Client: The target is a thioredoxin family protein from Bacillota.

Target sequence: MRYFAKDENIKKLIHANRVVIMQFGNNSCAPCAAVMAKLEAWRKKHSEVPMYYIPVEEFPNLSAQHGIFSIPAVCLYIDGKCALKIAGYFSLEEFLKKTERYLSIMQNQ

Starting minibinder: NNDAGLTPEERTAKLKGREHQLKIDIKAAALMLKGLGEQIRDAVRNGDDIKDIIALIELRAKVFDLAVADIKELKEVQRQLN

Predicted starting complex, target first:
Amino acid sequence: MRYFAKDENIKKLIHANRVVIMQFGNNSCAPCAAVMAKLEAWRKKHSEVPMYYIPVEEFPNLSAQHGIFSIPAVCLYIDGKCALKIAGYFSLEEFLKKTERYLSIMQNQ
Amino acid sequence: NNDAGLTPEERTAKLKGREHQLKIDIKAAALMLKGLGEQIRDAVRNGDDIKDIIALIELRAKVFDLAVADIKELKEVQRQLN
């Protein structure tokens, strides 16, 4: 999973890719590390889906603008719009199941 | 499981889980508030557009309000654990 860089534009990334996943967190958050590991394992079967990690301490305005007030948080963007957002304590499996459903629909077009 | 379905042990585990999540979120909010404060001071020093400075101030105020709510909830959770 690639770290979001200060010289990148999140809006351009969201609009340049049909599908993108972003995880918000910080380095001292053990659940954030667990979510990242699960996302990386899932990505091995979905290598076409770009993923970015956003440290909230490095991008506080971006995080607040996206409504990230609990971590870990995971956002799915489809065609420039936030399709799914989960934060805090959640079922990553349900999030990924919904993501796979979106990917299946998109492949049929 | 008809009155909420939780044993005392299950209720305590749920409260401890919530306490852990609140501590994570309060730490994250503190980091975000520090970063936003620095960005506001830099924007004022650099003479940035006033609309951009106001937007940063409003974001910081929102993060602050949510952090205060989390702190109040943490105190209540800790009270229930005692």

All structures and outcomes here are computed predictions, with nothing measured experimentally.

How does the binder fare with D25->N and L66->D?

Consultant: This mutant ranks worse than the start, which remains the baseline. In the binder's first helix, N25 keeps aspartate's hydrogen bonds to target S70 and the I71 backbone. In its second, D66 still touches target F69. The contacts don't explain the drop, though a carboxylate probably suits that ring less than leucine does.

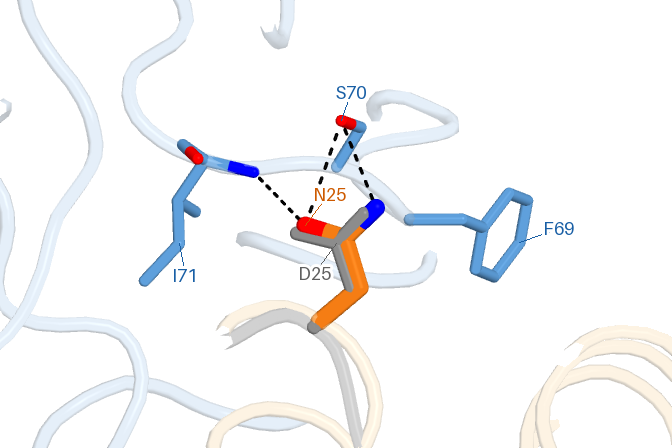
D25->N beside target F69, S70 and I71, with the old side chain gray, the new one orange and target residues blue. These views use one predicted model apiece and draw its polar contacts as dashes; the discussion ignores those that don't recur across predictions.

Client: What about D25->E with L59->F?

Consultant: The pair ranks far worse. D25 bonds to target S70 and I71, while L59, in the second helix, rests against target N61, A64 and Q65. The mutant cannot be placed reliably, so its contacts are unknown; either larger side chain might be a poor fit.

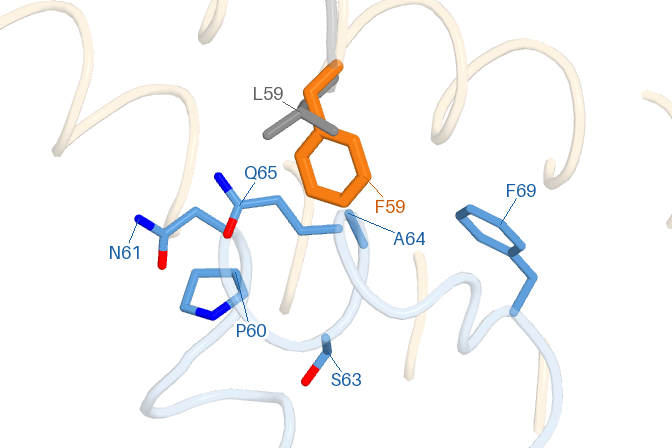
L59->F laid onto the earlier design's pose, near target P60, N61, A64, Q65 and F69.

Client: And Q39->W with L59->N?

Consultant: The ranking is about level, so the baseline stays. In the first helix, W39 leans on target P60 and N61, which glutamine only grazed. N59 hydrogen-bonds to target N61 and keeps A64, but leaves Q65. Gains and losses may cancel.

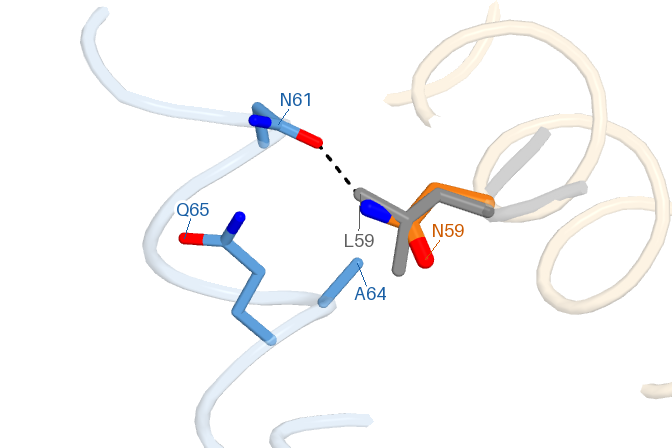
L59->N with target N61, A64 and Q65.

Client: What does A28->F do alone?

Consultant: It is expected to enhance affinity greatly, and becomes the baseline. Alanine at this first-helix position reached only target I71, whereas phenylalanine spans V56, S63 and I68 through I71, apparently filling a largely nonpolar space. Binder M32 shifts from target V56 and S63 to F69, and the backbones of binder G35 and L36 gain hydrogen bonds to target N61.

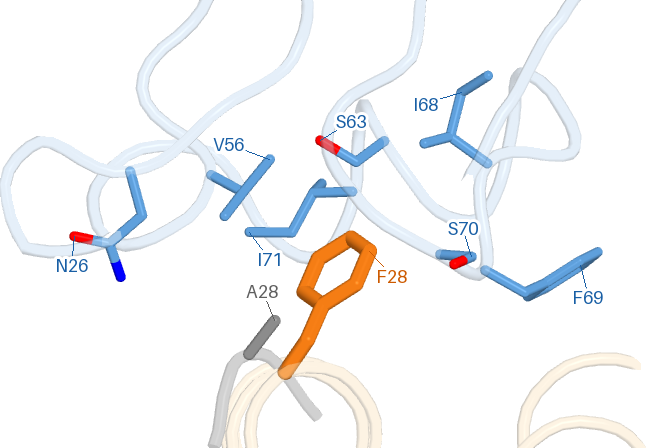
A28->F among target V56, S63, I68, F69, S70 and I71.

Client: How do Q21->D and D25->S compare with that?

Consultant: They rank far worse, and no dependable bound arrangement emerges. In the first helix, Q21 and D25 both hydrogen-bond to target S70 and the I71 backbone. Shorter side chains may fail to reach those partners, but neither substitution can be blamed separately.

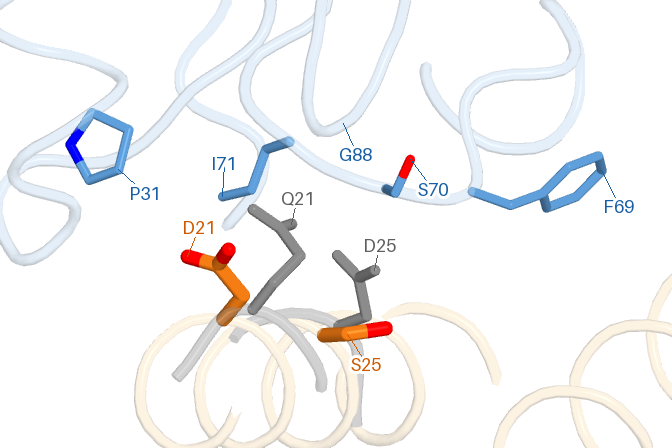
Q21->D and D25->S near target P31, S70, I71 and G88.

Client: What happens with V63->F in the second helix?

Consultant: That is expected to reduce affinity. The ring keeps valine's contact with target F69 and adds A64. However, binder F28 loses target S63, binder M32 loses target F69, and binder G35 loses its bond to target N61. The bulk seems to disturb the neighbouring helix's fit.

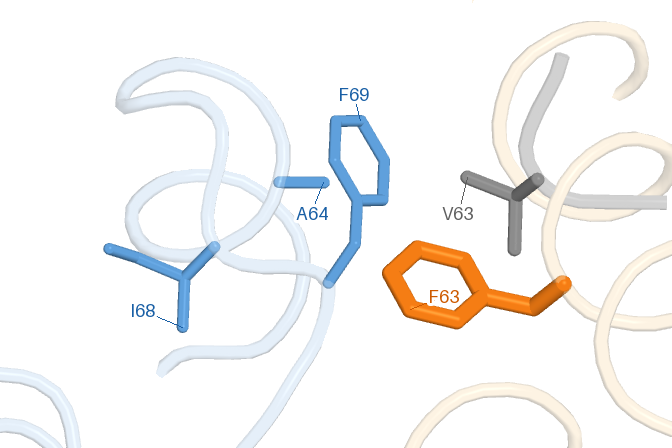
V63->F beside target A64, I68 and F69.

Client: And D25->H together with Q39->L?

Consultant: This mutant ranks worse. H25 retains the bond to the target's I71 backbone but not to S70, and binder Q21 loses its S70 bond too. L39 touches target N61 without glutamine's hydrogen bond. New contacts, including a salt bridge from binder K27 to target E57, apparently don't compensate.

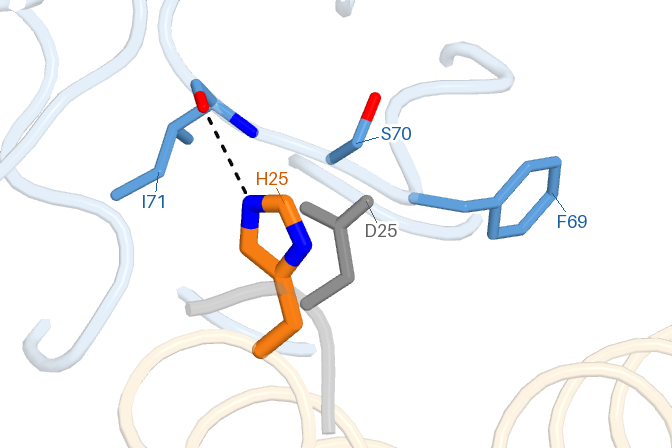
D25->H with target F69, S70 and I71.

Client: What comes of I24->L and D25->L?

Consultant: They are expected to reduce affinity sharply. I24, in the first helix, sits against target C29, P31 and I71, while L24 meets S28 instead. L25 has no polar side-chain group to replace aspartate's bonds, and hardly reaches target S70 or I71. Both the nonpolar fit and the polar anchor appear to suffer.

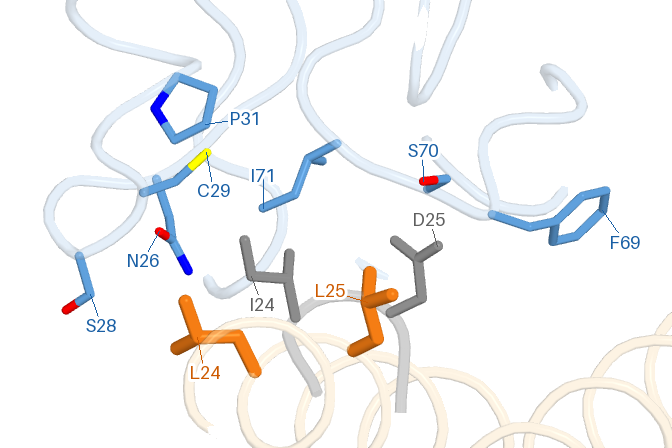
I24->L and D25->L near target S28, C29, P31, S70 and I71.

Client: How about L59->I?

Consultant: It ranks worse. Isoleucine preserves leucine's contacts with target A64 and Q65 but misses F69. The two are equal in size and similarly hydrophobic, so shape probably matters: isoleucine branches closer to the backbone.

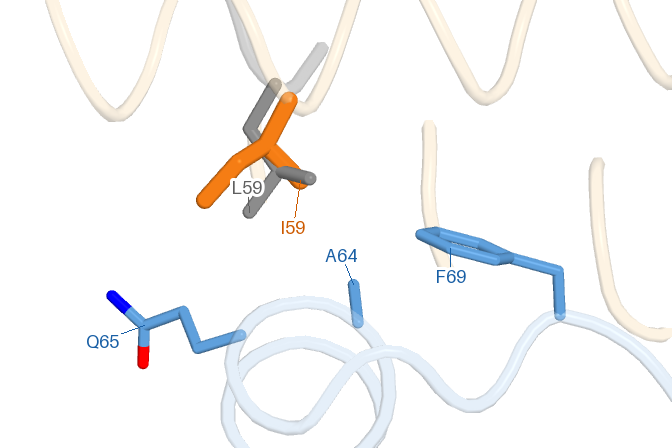
L59->I beside target A64, Q65 and F69.

Client: What about F28->L with A29->K?

Consultant: The mutant ranks better, and both substitutions enter the baseline. L28 keeps target V56, F69 and S70 while giving up S63, I68 and I71. Alanine at binder position 29 had no stable contact, but lysine lies along target F69 and hydrogen-bonds to its backbone, as suits a long chain with a donor at its tip. This comparison alone cannot divide the credit.

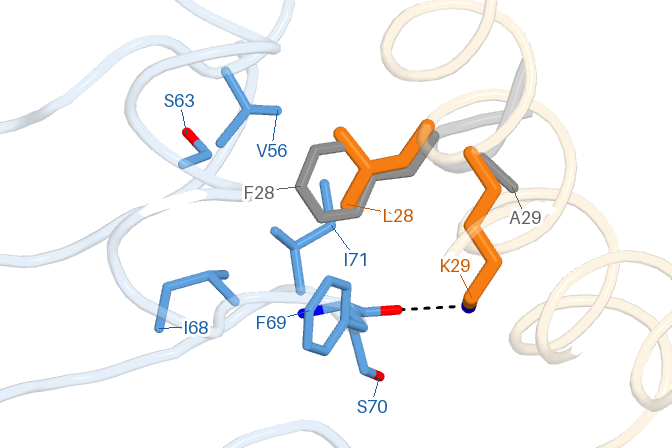
F28->L and A29->K among target V56, S63, I68, F69, S70 and I71.

Client: And G35->D with L36->R, further along the first helix?

Consultant: Together they rank far worse. G35 and L36 both bond through their backbones to target N61. D35 touches target P60 and makes its own bond to N61, but R36 scarcely reaches N61 and the backbone bonds disappear. The helix may need a close approach here that these charged side chains hinder.

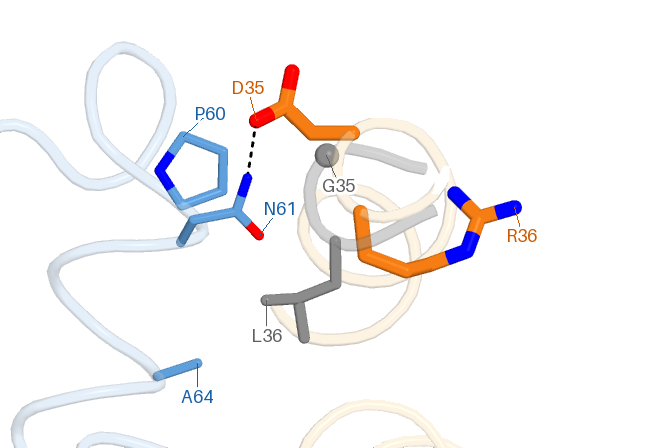
G35->D and L36->R near target P60, N61 and A64.

Client: What if L28->F is made with K29 in place?

Consultant: That is expected to reduce affinity, so L28 stays. Phenylalanine regains target S63, I68 and I71 on top of leucine's partners, and the contacts don't account for the decline. The mutant does isolate a preference for leucine next to binder K29: touching more of the target need not help.

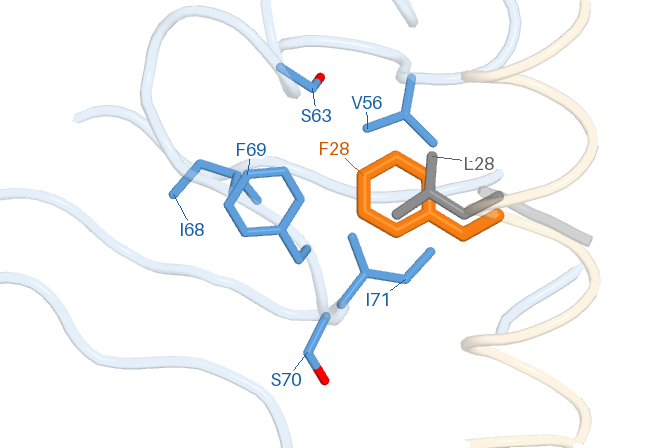
L28->F among target V56, S63, I68, F69, S70 and I71.

Client: How do Q21->M and M32->Q fare?

Consultant: They are expected to enhance affinity, and both are carried forward. M21 trades glutamine's bonds to target S70 and I71 for nonpolar contact with C29 and P31. Q32, also in the first helix, keeps methionine's contacts with target P60 and A64, loses S63 and bonds to the I68 backbone. Each plausibly suits its surroundings, though either could drive the gain.

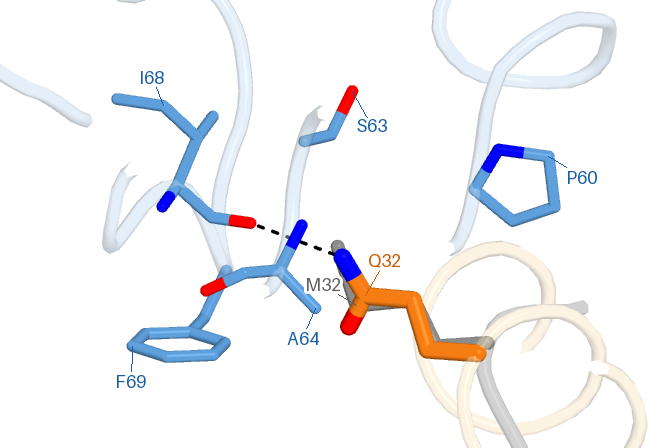
M32->Q with target P60, S63, A64, I68 and F69.

Client: What does L28->K do?

Consultant: It ranks far worse, leaving no trustworthy pose. Leucine sits against target V56 and F69, and burying a charge between those hydrophobic side chains would probably be costly.

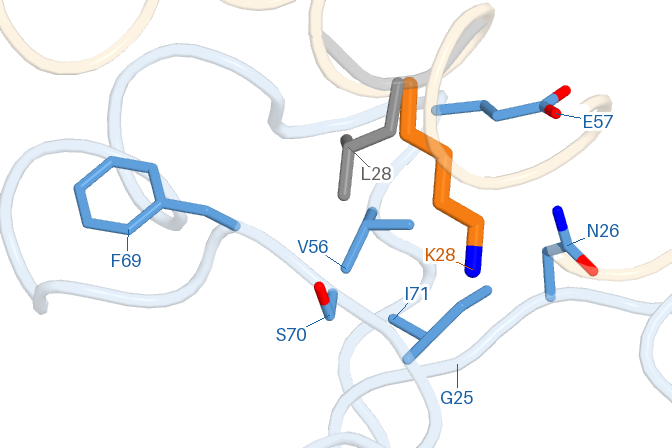
L28->K laid onto the earlier design's pose, near target V56, E57, F69, S70 and I71.

Client: And Q39->E with D52->E?

Consultant: Predicted affinity is essentially unchanged, and the baseline holds. E39 hydrogen-bonds to target N61 as glutamine did, which suggests either can partner that amide. Position 52, in the binder's second helix, makes no lasting target contact with either side chain.

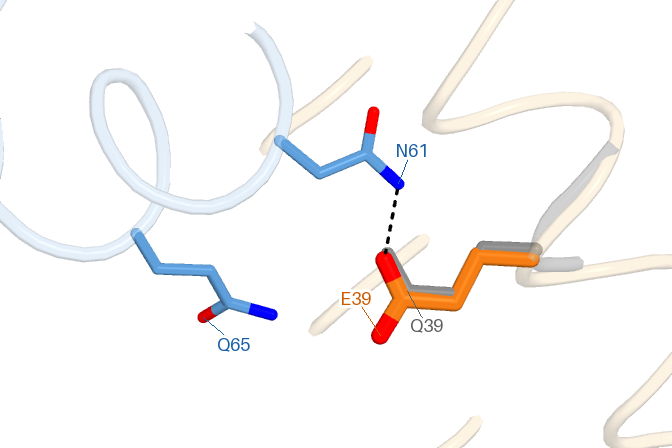
Q39->E beside target N61 and Q65.

Client: What about L56->A with L59->F?

Consultant: This one ranks worse. In the second helix, L56 only brushed target Q65, and alanine has no persistent contact. F59 retains target A64 and F69 but loses Q65, while binder K62 comes away from F69. The ring may crowd this patch, although the alanine could also contribute.

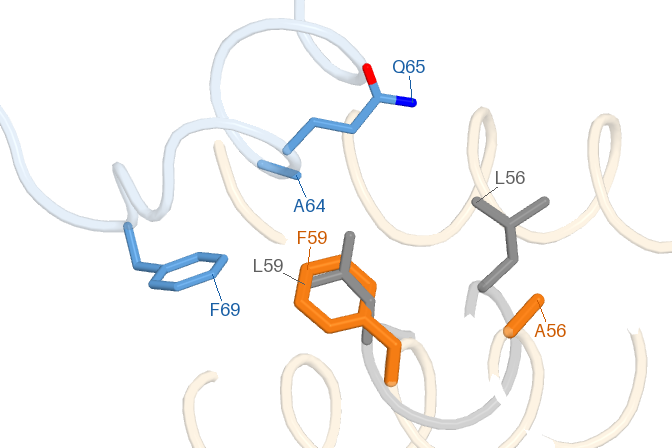
L56->A and L59->F near target A64, Q65 and F69.

Client: How does I24->V with D25->E turn out?

Consultant: The pair is expected to reduce affinity. The smaller valine loses isoleucine's hold on target C29 and only skims I71. The longer glutamate keeps the bond to the target's I71 backbone but loses the one to S70. Preserving chemical type seems insufficient when the reach changes.

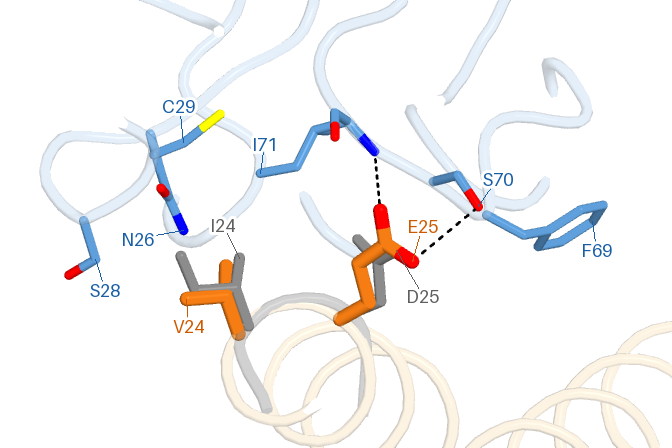
I24->V and D25->E near target N26, S28, C29, S70 and I71.

Client: And L28->R with L31->F?

Consultant: That mutant ranks far worse, and its placement on the target is uncertain. In the baseline, L28 meets target V56 and F69, while L31, a turn along, meets target E57 and P60. As with lysine, a charge at binder position 28 is a likely cause, but F31 may share the blame.

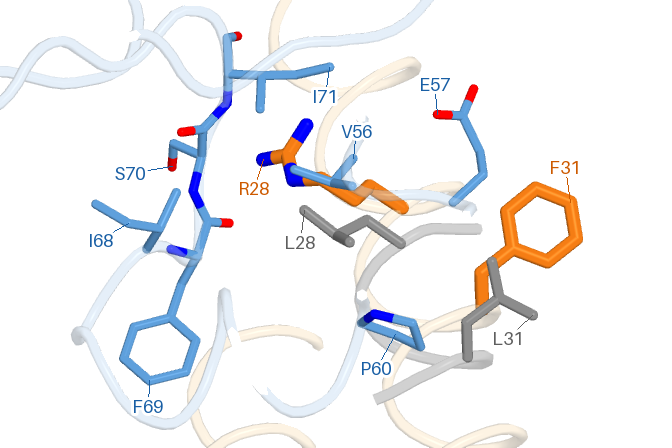
L28->R and L31->F near target V56, E57, P60 and F69.

Client: Which design comes out best overall?

Consultant: The one carrying Q21->M, A28->L, A29->K and M32->Q. It ranks far better than the start, and its interface is predicted with confidence.

Final sequence: NNDAGLTPEERTAKLKGREHMLKIDIKLKALQLKGLGEQIRDAVRNGDDIKDIIALIELRAKVFDLAVADIKELKEVQRQLN

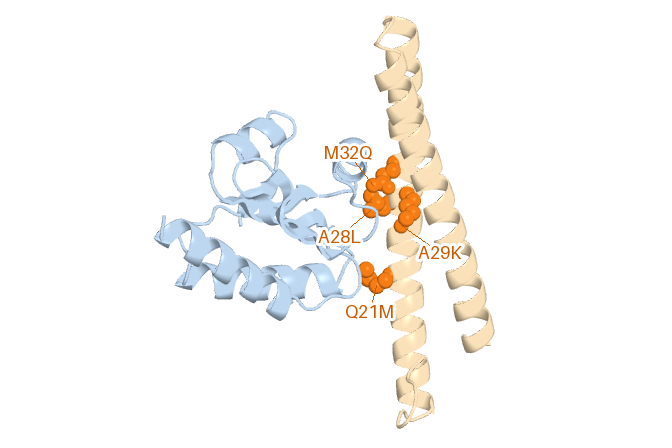
The final complex, with the target pale blue, the binder pale orange and side chains that differ from the start as orange spheres.

Client: So what does this target want from a binder?

Consultant: The predictions favor a first helix that combines fitted hydrophobic side chains with hydrogen bonds to the target's I68 to I71 loop. Binder position 28 wants a nonpolar residue against target V56 and F69: phenylalanine far outranks alanine, and leucine outranks phenylalanine alongside K29. Binder D25 bonds to target S70 and I71, and every mutant replacing it ranks lower, though each also carries another substitution.

Around these, the favored design bonds to the loop's backbone through K29 and Q32, and covers target C29, P31 and I71 with nonpolar M21 and I24; the evidence for these comes from paired substitutions. Binder G35 and Q39 bond to target N61, with position 39 appearing tolerant. From the second helix, L59, K62, V63 and L66 gather around target F69.

The predictions argue against positive charge at binder position 28, isoleucine at 59 and phenylalanine at 63. Less directly, they discourage changing the shape of 24 or 25, phenylalanine at 59, charged residues at 35 and 36, and aspartate at 66.